Q: The starting design is an antibody Fv against a TfoX-like protein from Rhodospirillales.

Target: MSTPLGSLKNIGPATIRQLQEVGIADADALRSLGAVATYRRLKHAFPDQVTLTMAYALEGALLDCHWNRLPPERREYIRSTLRGA

Starting design: VH: QVQLVQSGAEVKKPGSSVKVSCRASGGTLNNLAFSWVRQAPGQGLEWMGGINEMFGETHYAQKFQGRVTITADASTSTAYMELSSLRSEDTAVYYCARKGFVDDEESGLVLLLLLYWGQGTLVTVSS VL: AIRMTQSPSSVSASVGDRVTITCRASQSIGTALAWYQQKPGKAPKLLIYSASKLQSGVPSRFSGSGSGTDFTLTISSLQPEDFATYYCQQLYTEESTFGPGTKVDIK

This is the structural model for those sequences.
Amino acid sequence: MSTPLGSLKNIGPATIRQLQEVGIADADALRSLGAVATYRRLKHAFPDQVTLTMAYALEGALLDCHWNRLPPERREYIRSTLRGA
Amino acid sequence: QVQLVQSGAEVKKPGSSVKVSCRASGGTLNNLAFSWVRQAPGQGLEWMGGINEMFGETHYAQKFQGRVTITADASTSTAYMELSSLRSEDTAVYYCARKGFVDDEESGLVLLLLLYWGQGTLVTVSS
Amino acid sequence: AIRMTQSPSSVSASVGDRVTITCRASQSIGTALAWYQQKPGKAPKLLIYSASKLQSGVPSRFSGSGSGTDFTLTISSLQPEDFATYYCQQLYTEESTFGPGTKVDIK
């Protein structure tokens, strides 16, 4: 049985709808793709609605951590990875 | 530029409820991260609660727990605050404010700042 | 909830004076502190975030300092438009409490 997206921290109903539209239906799919790659799909599909805090939210969901308390080194990793794209 | 427009002033009787709306326009609004702050006449600012609809987060000040309900509608970029069981002490200007965020390395947090404020809604509770 | 106190509750000052306002948190909040200015009949305006960082468009005569539990807002040379009430707000917890305010009046 797949773990539903709604069971994850930081993932509300609007984000669930966006994730489903980009092919991420459950927590296993999110974990397999990873936060940065998932963020990139969301930003491409919803450029006016998706900001950097979504990347923090996705990473926190995978780490069972509230997005605004994500460790500073993880936030810097995300920012540097997105700049290197 | 982000703009917040609140519903108009209300006069209420004790024991009733009030629902104030706050519509956001301009800028990027995908977080739907709002706070509600009130100010009684001649008094200071009092944080009531906040919501982030994208992340499924709603928080209330303990003082208002059980009397306040904060909701948002992503399709209309509108937040709502409903306060029940009104008393004369609830007479105040009610502000909505949109949160911005900043990384703060020393606290280890992403701070949620009240960057943009609505014009305020006066709610008067009298018999 | 984290309690915030401010002192003084009010201050009378002249244009050109240096004004110092303090804010104290009931527990350590690191640098998770903001300062707001409010004029009568208006919504508050953000001045300082992260205890010491100046918000865009705020004059450089405003500065903030401190960390942990003790914080200071300083106006280096008071101007006529600076007569207002100033509030600190802790941003460390979800219940982001305000201080009671400090009113800065014309002497």

With the heavy chain (HC) and light chain (LC) each numbered sequentially, how does it sit?

A: All structures and binding effects here are computed, not measured. The heavy chain dominates. In CDR-H2, HC F55 nestles among target N10, T53, M54, A57 and W67. In CDR-H3, HC D103 forms salt bridges with target R75 and R79, while HC V110 lies against target Y56 and W67.

Q: HC L109 in CDR-H3 rests on target R69, and its backbone hydrogen-bonds to R75. LC Y92 in CDR-L3 has a backbone hydrogen bond with target R69. Does HC L109N with LC Y92F bind tighter or looser?

A: Much looser, by prediction. No reliable pose emerges, so the contacts offer no explanation. The starting design remains the working design.

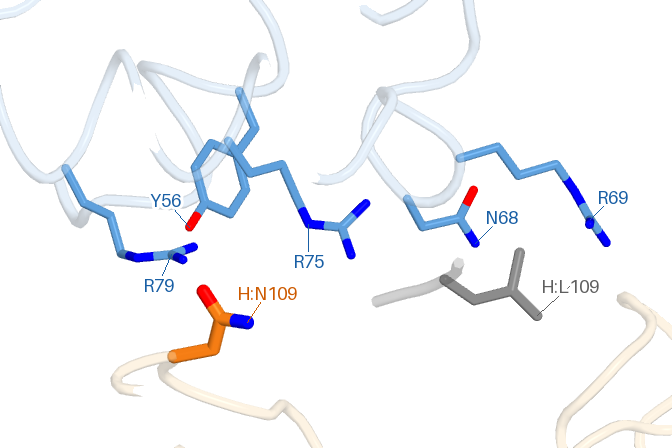
HC L109N overlaid on the earlier pose near target R69 and R75, with the old side chain gray, the new orange and target residues blue. These views use one predicted model apiece and draw its polar contacts as dashes; the description keeps to bonds found in a majority of the models.

Q: HC F101 in CDR-H3 leans on target T53. Does HC F101L with HC L109E damage binding?

A: It does; predicted binding suffers badly, and the placement is uncertain. Both mutations remove nonpolar surface, which may matter, but neither can be singled out.

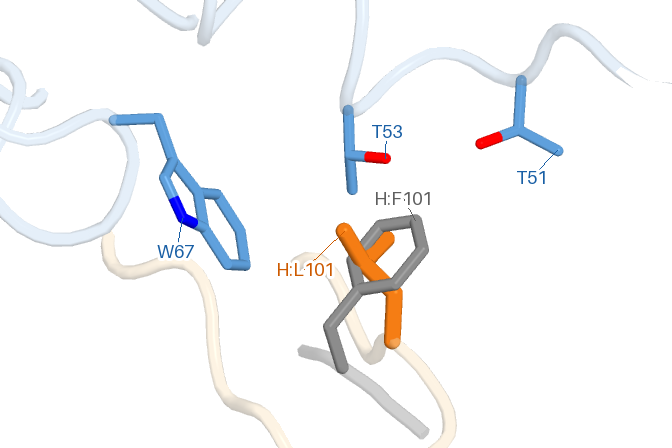
HC F101L overlaid on the earlier pose near target T53 and W67.

Q: HC D104 in CDR-H3 grazes target R75. Where does HC D104Q with HC L109V stand?

A: Far behind the working design in predicted binding, with no dependable pose. Losing an acid near target arginines could hurt, as could shortening the leucine.

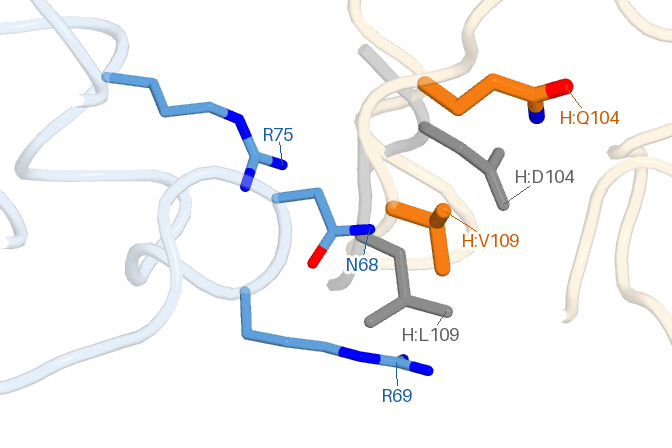
HC D104Q and L109V near target R69 and R75.

Q: Is HC F101K alone, replacing the ring on target T53, tighter or looser?

A: Far looser in the model, which cannot place it reliably. A flexible, charged lysine is probably a poor substitute for an aromatic ring here.

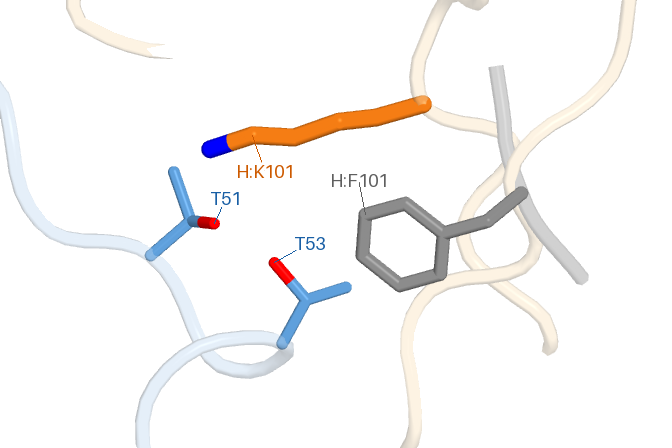
HC F101K overlaid on the earlier pose near target T51 and T53.

Q: HC T28 in CDR-H1 touches target T51, while HC E105 in CDR-H3 has no lasting contact. Does T28G with E105R harm binding?

A: It does, severely, by prediction, and the pose is unresolved. Glycine may loosen its loop, or the added arginine may be repelled by the target's own.

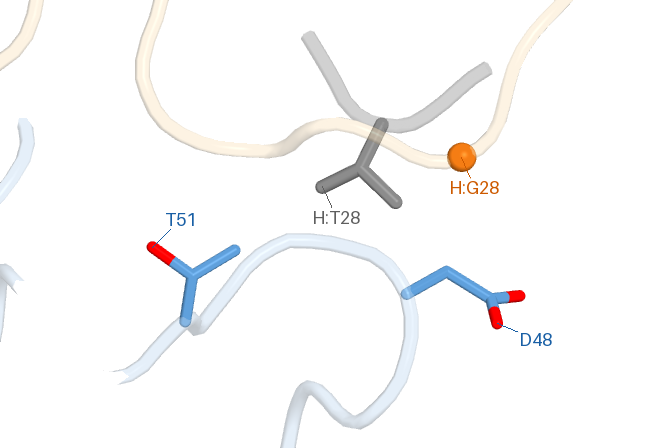
HC T28G overlaid on the earlier pose near target D48 and T51.

Q: HC L112 in CDR-H3 lies against target W67. Where does HC L112E stand when paired with HC L109R, at the contact with target R69?

A: Ahead in predicted binding, so it becomes the working design. HC R109 lies along target R69 despite their like charges, and HC E112 only skims target W67 and N68. HC E57 gains a hydrogen bond to target H66, while LC Y92 loses its bond to R69. Arginines can stack, but these contacts don't clearly explain the gain.

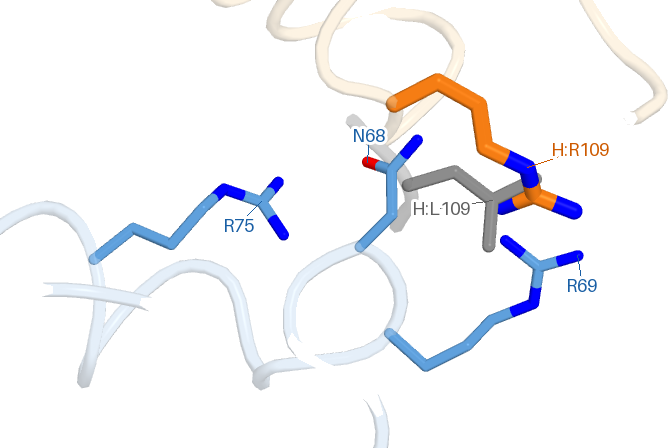
HC L109R near target N68, R69 and R75.

Q: HC L29 in CDR-H1 brushes target D48, and HC F101 now touches target T53 and W67. Is L29F with F101I tighter or looser?

A: Looser, by prediction. HC F29 still only brushes target D48, while HC I101 loses W67 and hardly reaches T53. With the leucine and lysine results, this suggests the site prefers a broad ring.

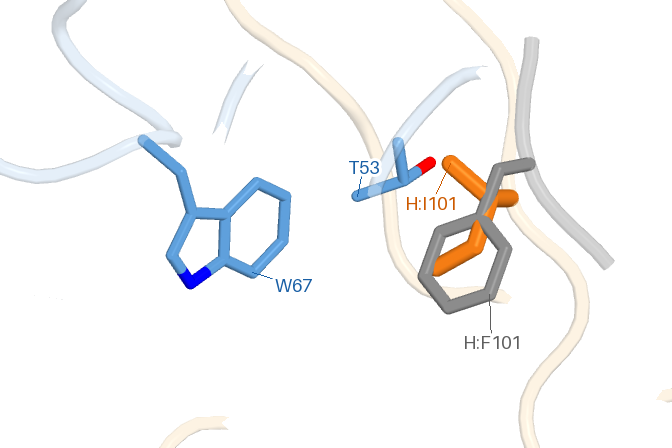
HC F101I near target T53 and W67.

Q: HC N30 in CDR-H1 lightly touches target Q49, and HC E53 in CDR-H2 skims target G12, P13 and A14. Does N30D with E53Q damage binding?

A: It doesn't; predicted binding is stable, and the working design stays. HC D30 hydrogen-bonds to target T51, and HC Q53 just reaches A14. A new bond at the rim may merely replace one with water.

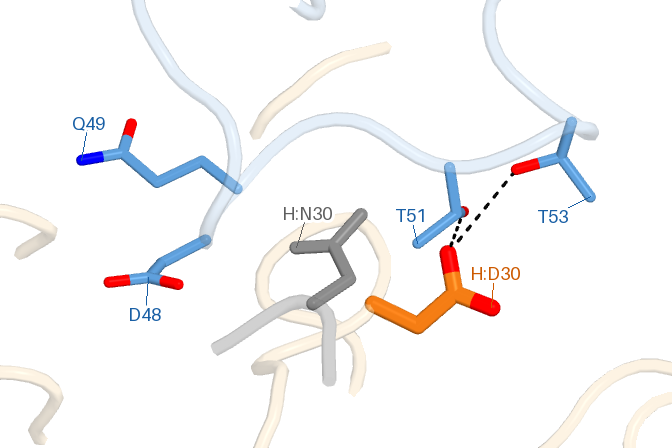
HC N30D near target Q49 and T51.

Q: LC E94 in CDR-L3 forms a salt bridge with target R69. Where does LC E94T stand?

A: Level in the predictions, so it isn't kept. Threonine makes no lasting contact, which suggests the salt bridge adds little overall.

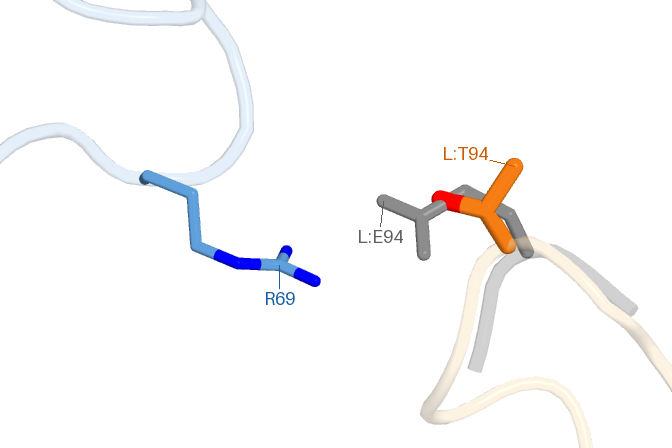
LC E94T near target R69.

Q: HC G108 in CDR-H3 hydrogen-bonds to target R75 through its backbone. Is G108L tighter or looser?

A: Tighter, by prediction, and it joins the working design. Leucine settles against target P72 and R75, and the HC D104 backbone now bonds to R75. The gain probably comes from covering the proline ring and the arginine's nonpolar stem, which glycine cannot do.

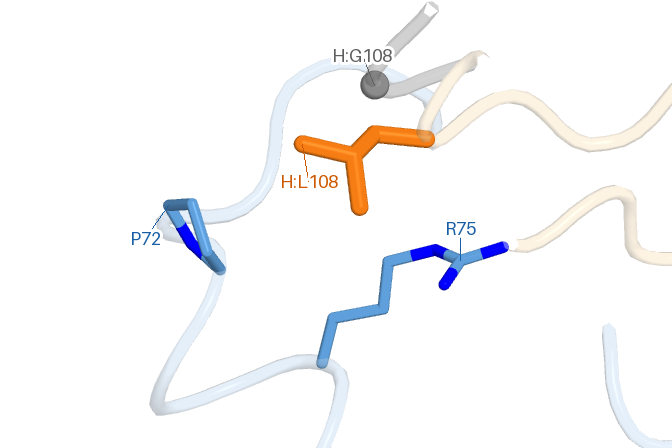
HC G108L near target P72 and R75.

Q: LC Y92 now only grazes target R69. Does LC Y92F alone hurt binding?

A: It doesn't; computed binding holds, and the tyrosine stays. Phenylalanine grazes target R69 too, so the hydroxyl seems dispensable. That casts suspicion on HC L109N in the earlier pairing, though the background has changed.

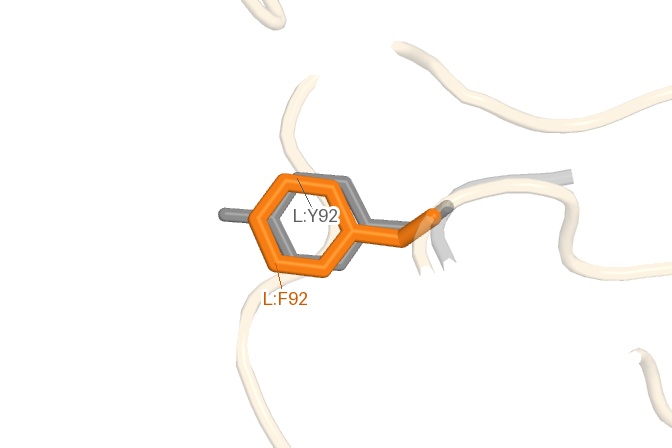
LC Y92F, with no target residue close enough to draw.

Q: Neither HC N52 in CDR-H2 nor HC K99 in CDR-H3 contacts the target consistently. Where does N52I with K99V stand?

A: Ahead in predicted binding, and both are carried forward. HC I52 meets target W67, HC F101 regains contact with that ring, and HC V99 stays clear of the target. A fuller hydrophobic cluster around the tryptophan is a plausible reason, though the valine could help indirectly.

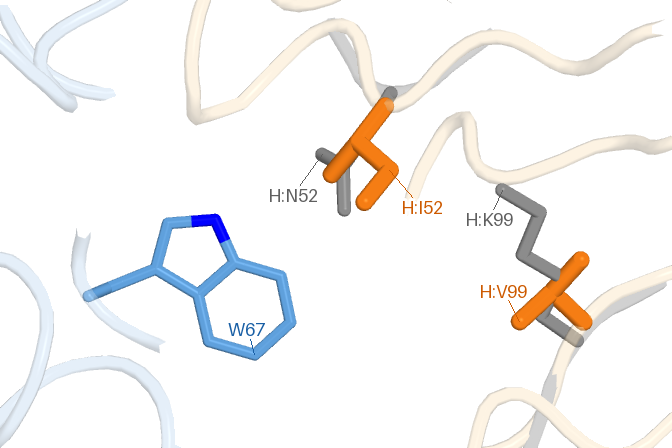
HC N52I and K99V, with target W67.

Q: HC R109 lies along target R69, and LC S96 in CDR-L3 has no regular contact. Is HC R109E with LC S96Y tighter or looser?

A: Much looser in the model, although HC E109 forms a salt bridge with target R69. LC Y96 finds no partner, HC E105 loses a salt bridge to target R79, and HC L108 slips off R75. The loop may shift at a cost, with either mutation responsible.

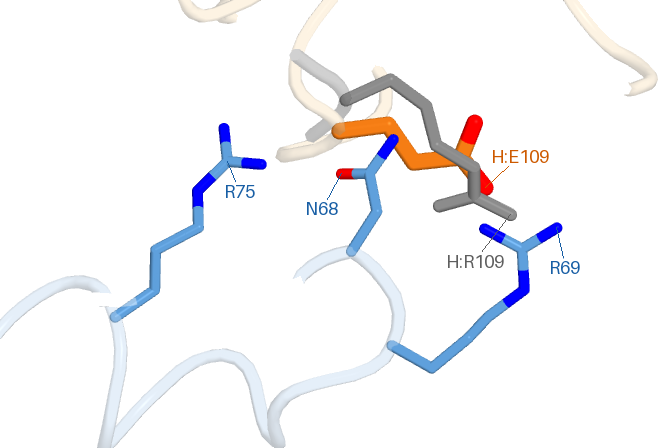
HC R109E near target N68, R69 and R75.

Q: HC G100 in CDR-H3 makes no persistent target contact. Does G100T damage binding?

A: It doesn't; predicted binding is about the same, so it is left out. Threonine also stays off the target, and there seems to be room for it.

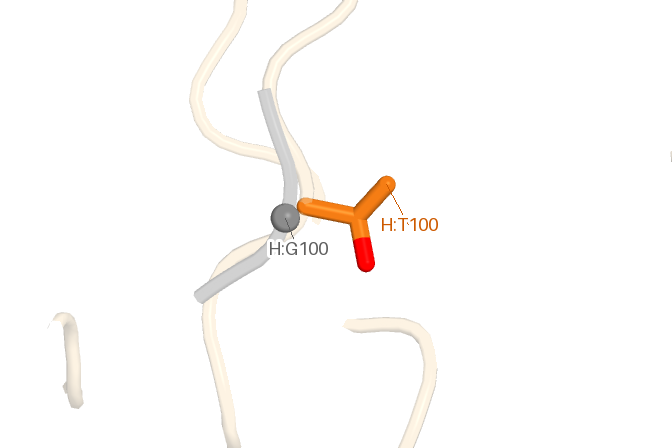
HC G100T, with no target residue close enough to draw.

Q: HC M54 in CDR-H2 makes backbone hydrogen bonds with target G12 and T15 and rests on A14 and T15. Where does HC M54Y stand with HC R109K, beside target R69?

A: Level by prediction, so neither is adopted. HC Y54 keeps both backbone bonds and the contact with target A14, adding a hydrogen bond to Q49. HC K109 only brushes target N68 and R75. Both may be tolerated, or their effects may cancel.

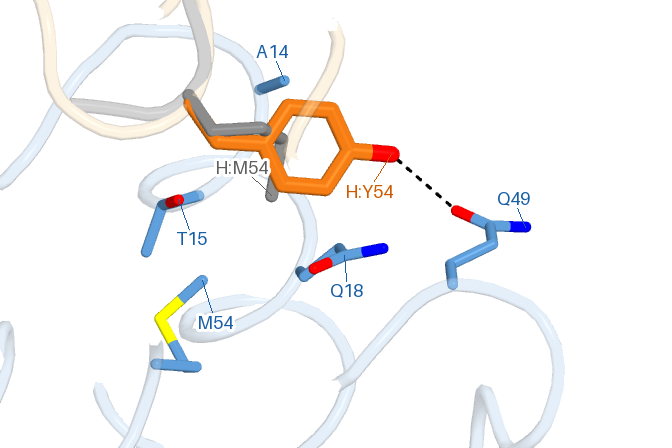
HC M54Y near target A14, T15 and Q49.

Q: Is HC M54T with HC E53V, which replaces the residue skimming target G12 to A14, tighter or looser?

A: Far looser, by prediction. HC T54 keeps the backbone bonds but no longer covers target A14 and T15, and HC V53 makes only glancing contact. Position 54 may need the reach of methionine or tyrosine, or two β-branched residues may strain the loop.

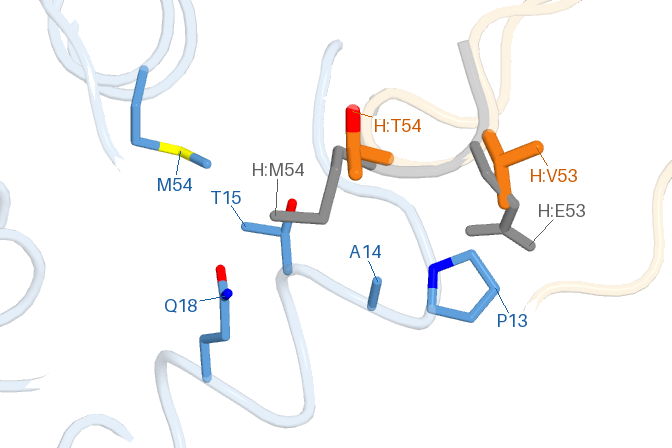
HC E53V and M54T near target P13, A14 and T15.

Q: HC F55 fills the pocket around target M54 and W67, and HC D104 has slight contact with target R75. Does F55L with D104Q harm binding?

A: It does; predicted binding falls sharply, and no trustworthy pose remains. Leucine probably underfills the pocket, but D104Q appears in two weak variants and may share the blame.

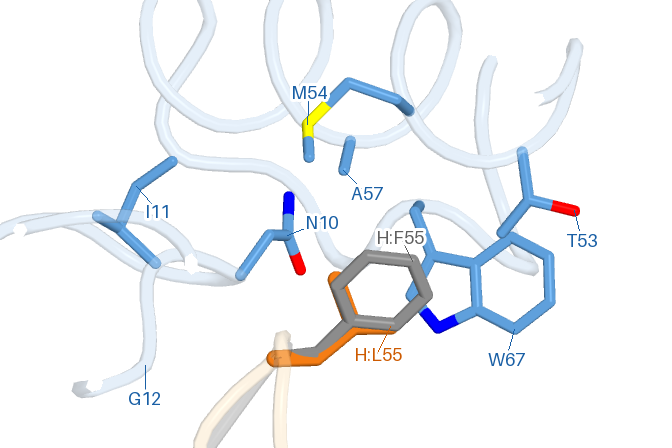
HC F55L near target N10, T53, M54, A57 and W67.

Q: HC V110 lies against target Y56 and W67, with a backbone bond to N68. Where does HC V110S stand with HC R109Y, next to target R69?

A: Far behind in predicted binding. HC Y109 rests on target N68 and R69. HC S110 gains a hydrogen bond to target R75 but loses Y56, and the bridge from HC E105 to target R79 disappears. Serine likely suits this aromatic patch poorly, though the tyrosine may contribute.

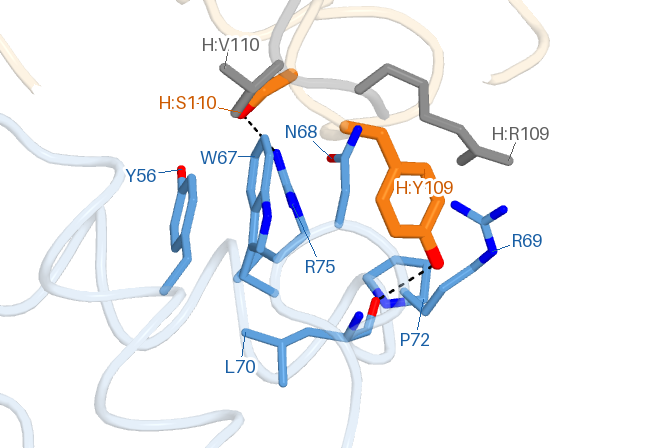
HC R109Y and V110S near target Y56, W67, R69 and R75.

Q: Which design comes out best?

A: The one carrying HC N52I, K99V, G108L, L109R and L112E. It is predicted to bind far better than the start, with a confidently modelled interface.

Final design: VH: QVQLVQSGAEVKKPGSSVKVSCRASGGTLNNLAFSWVRQAPGQGLEWMGGIIEMFGETHYAQKFQGRVTITADASTSTAYMELSSLRSEDTAVYYCARVGFVDDEESLRVLELLLYWGQGTLVTVSS VL: AIRMTQSPSSVSASVGDRVTITCRASQSIGTALAWYQQKPGKAPKLLIYSASKLQSGVPSRFSGSGSGTDFTLTISSLQPEDFATYYCQQLYTEESTFGPGTKVDIK

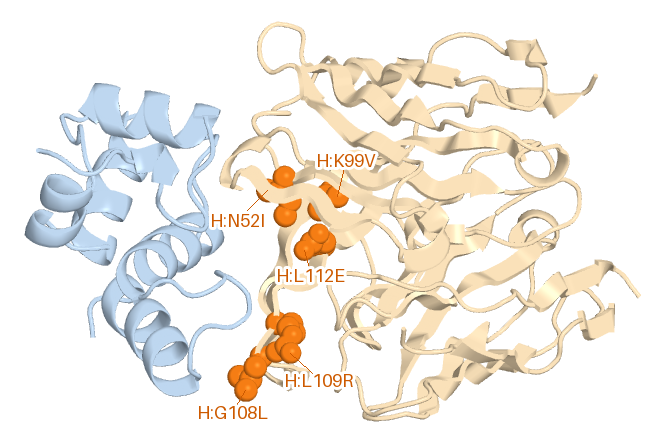
The final complex, with the target pale blue, the binder pale orange and the changed side chains as orange spheres.

Q: What does this target want from a binder?

A: The predictions favor nonpolar cover around target W67, from aromatic HC F55 and F101 and aliphatic HC I52 and V110, plus HC L108 against target P72 and R75. They favor a large residue at HC 54, with backbone bonds to target G12 and T15, and arginine or perhaps lysine at HC 109. Acidic HC D103 pairs with target R75 and R79, and HC E105 with R79, though neither is varied alone.

They disfavor replacing HC F101, shrinking HC 54, 55 or 110, and putting glutamate at HC 109, although most of that evidence comes from paired mutations. An extra hydrogen bond or salt bridge appears to be a poor trade for lost packing.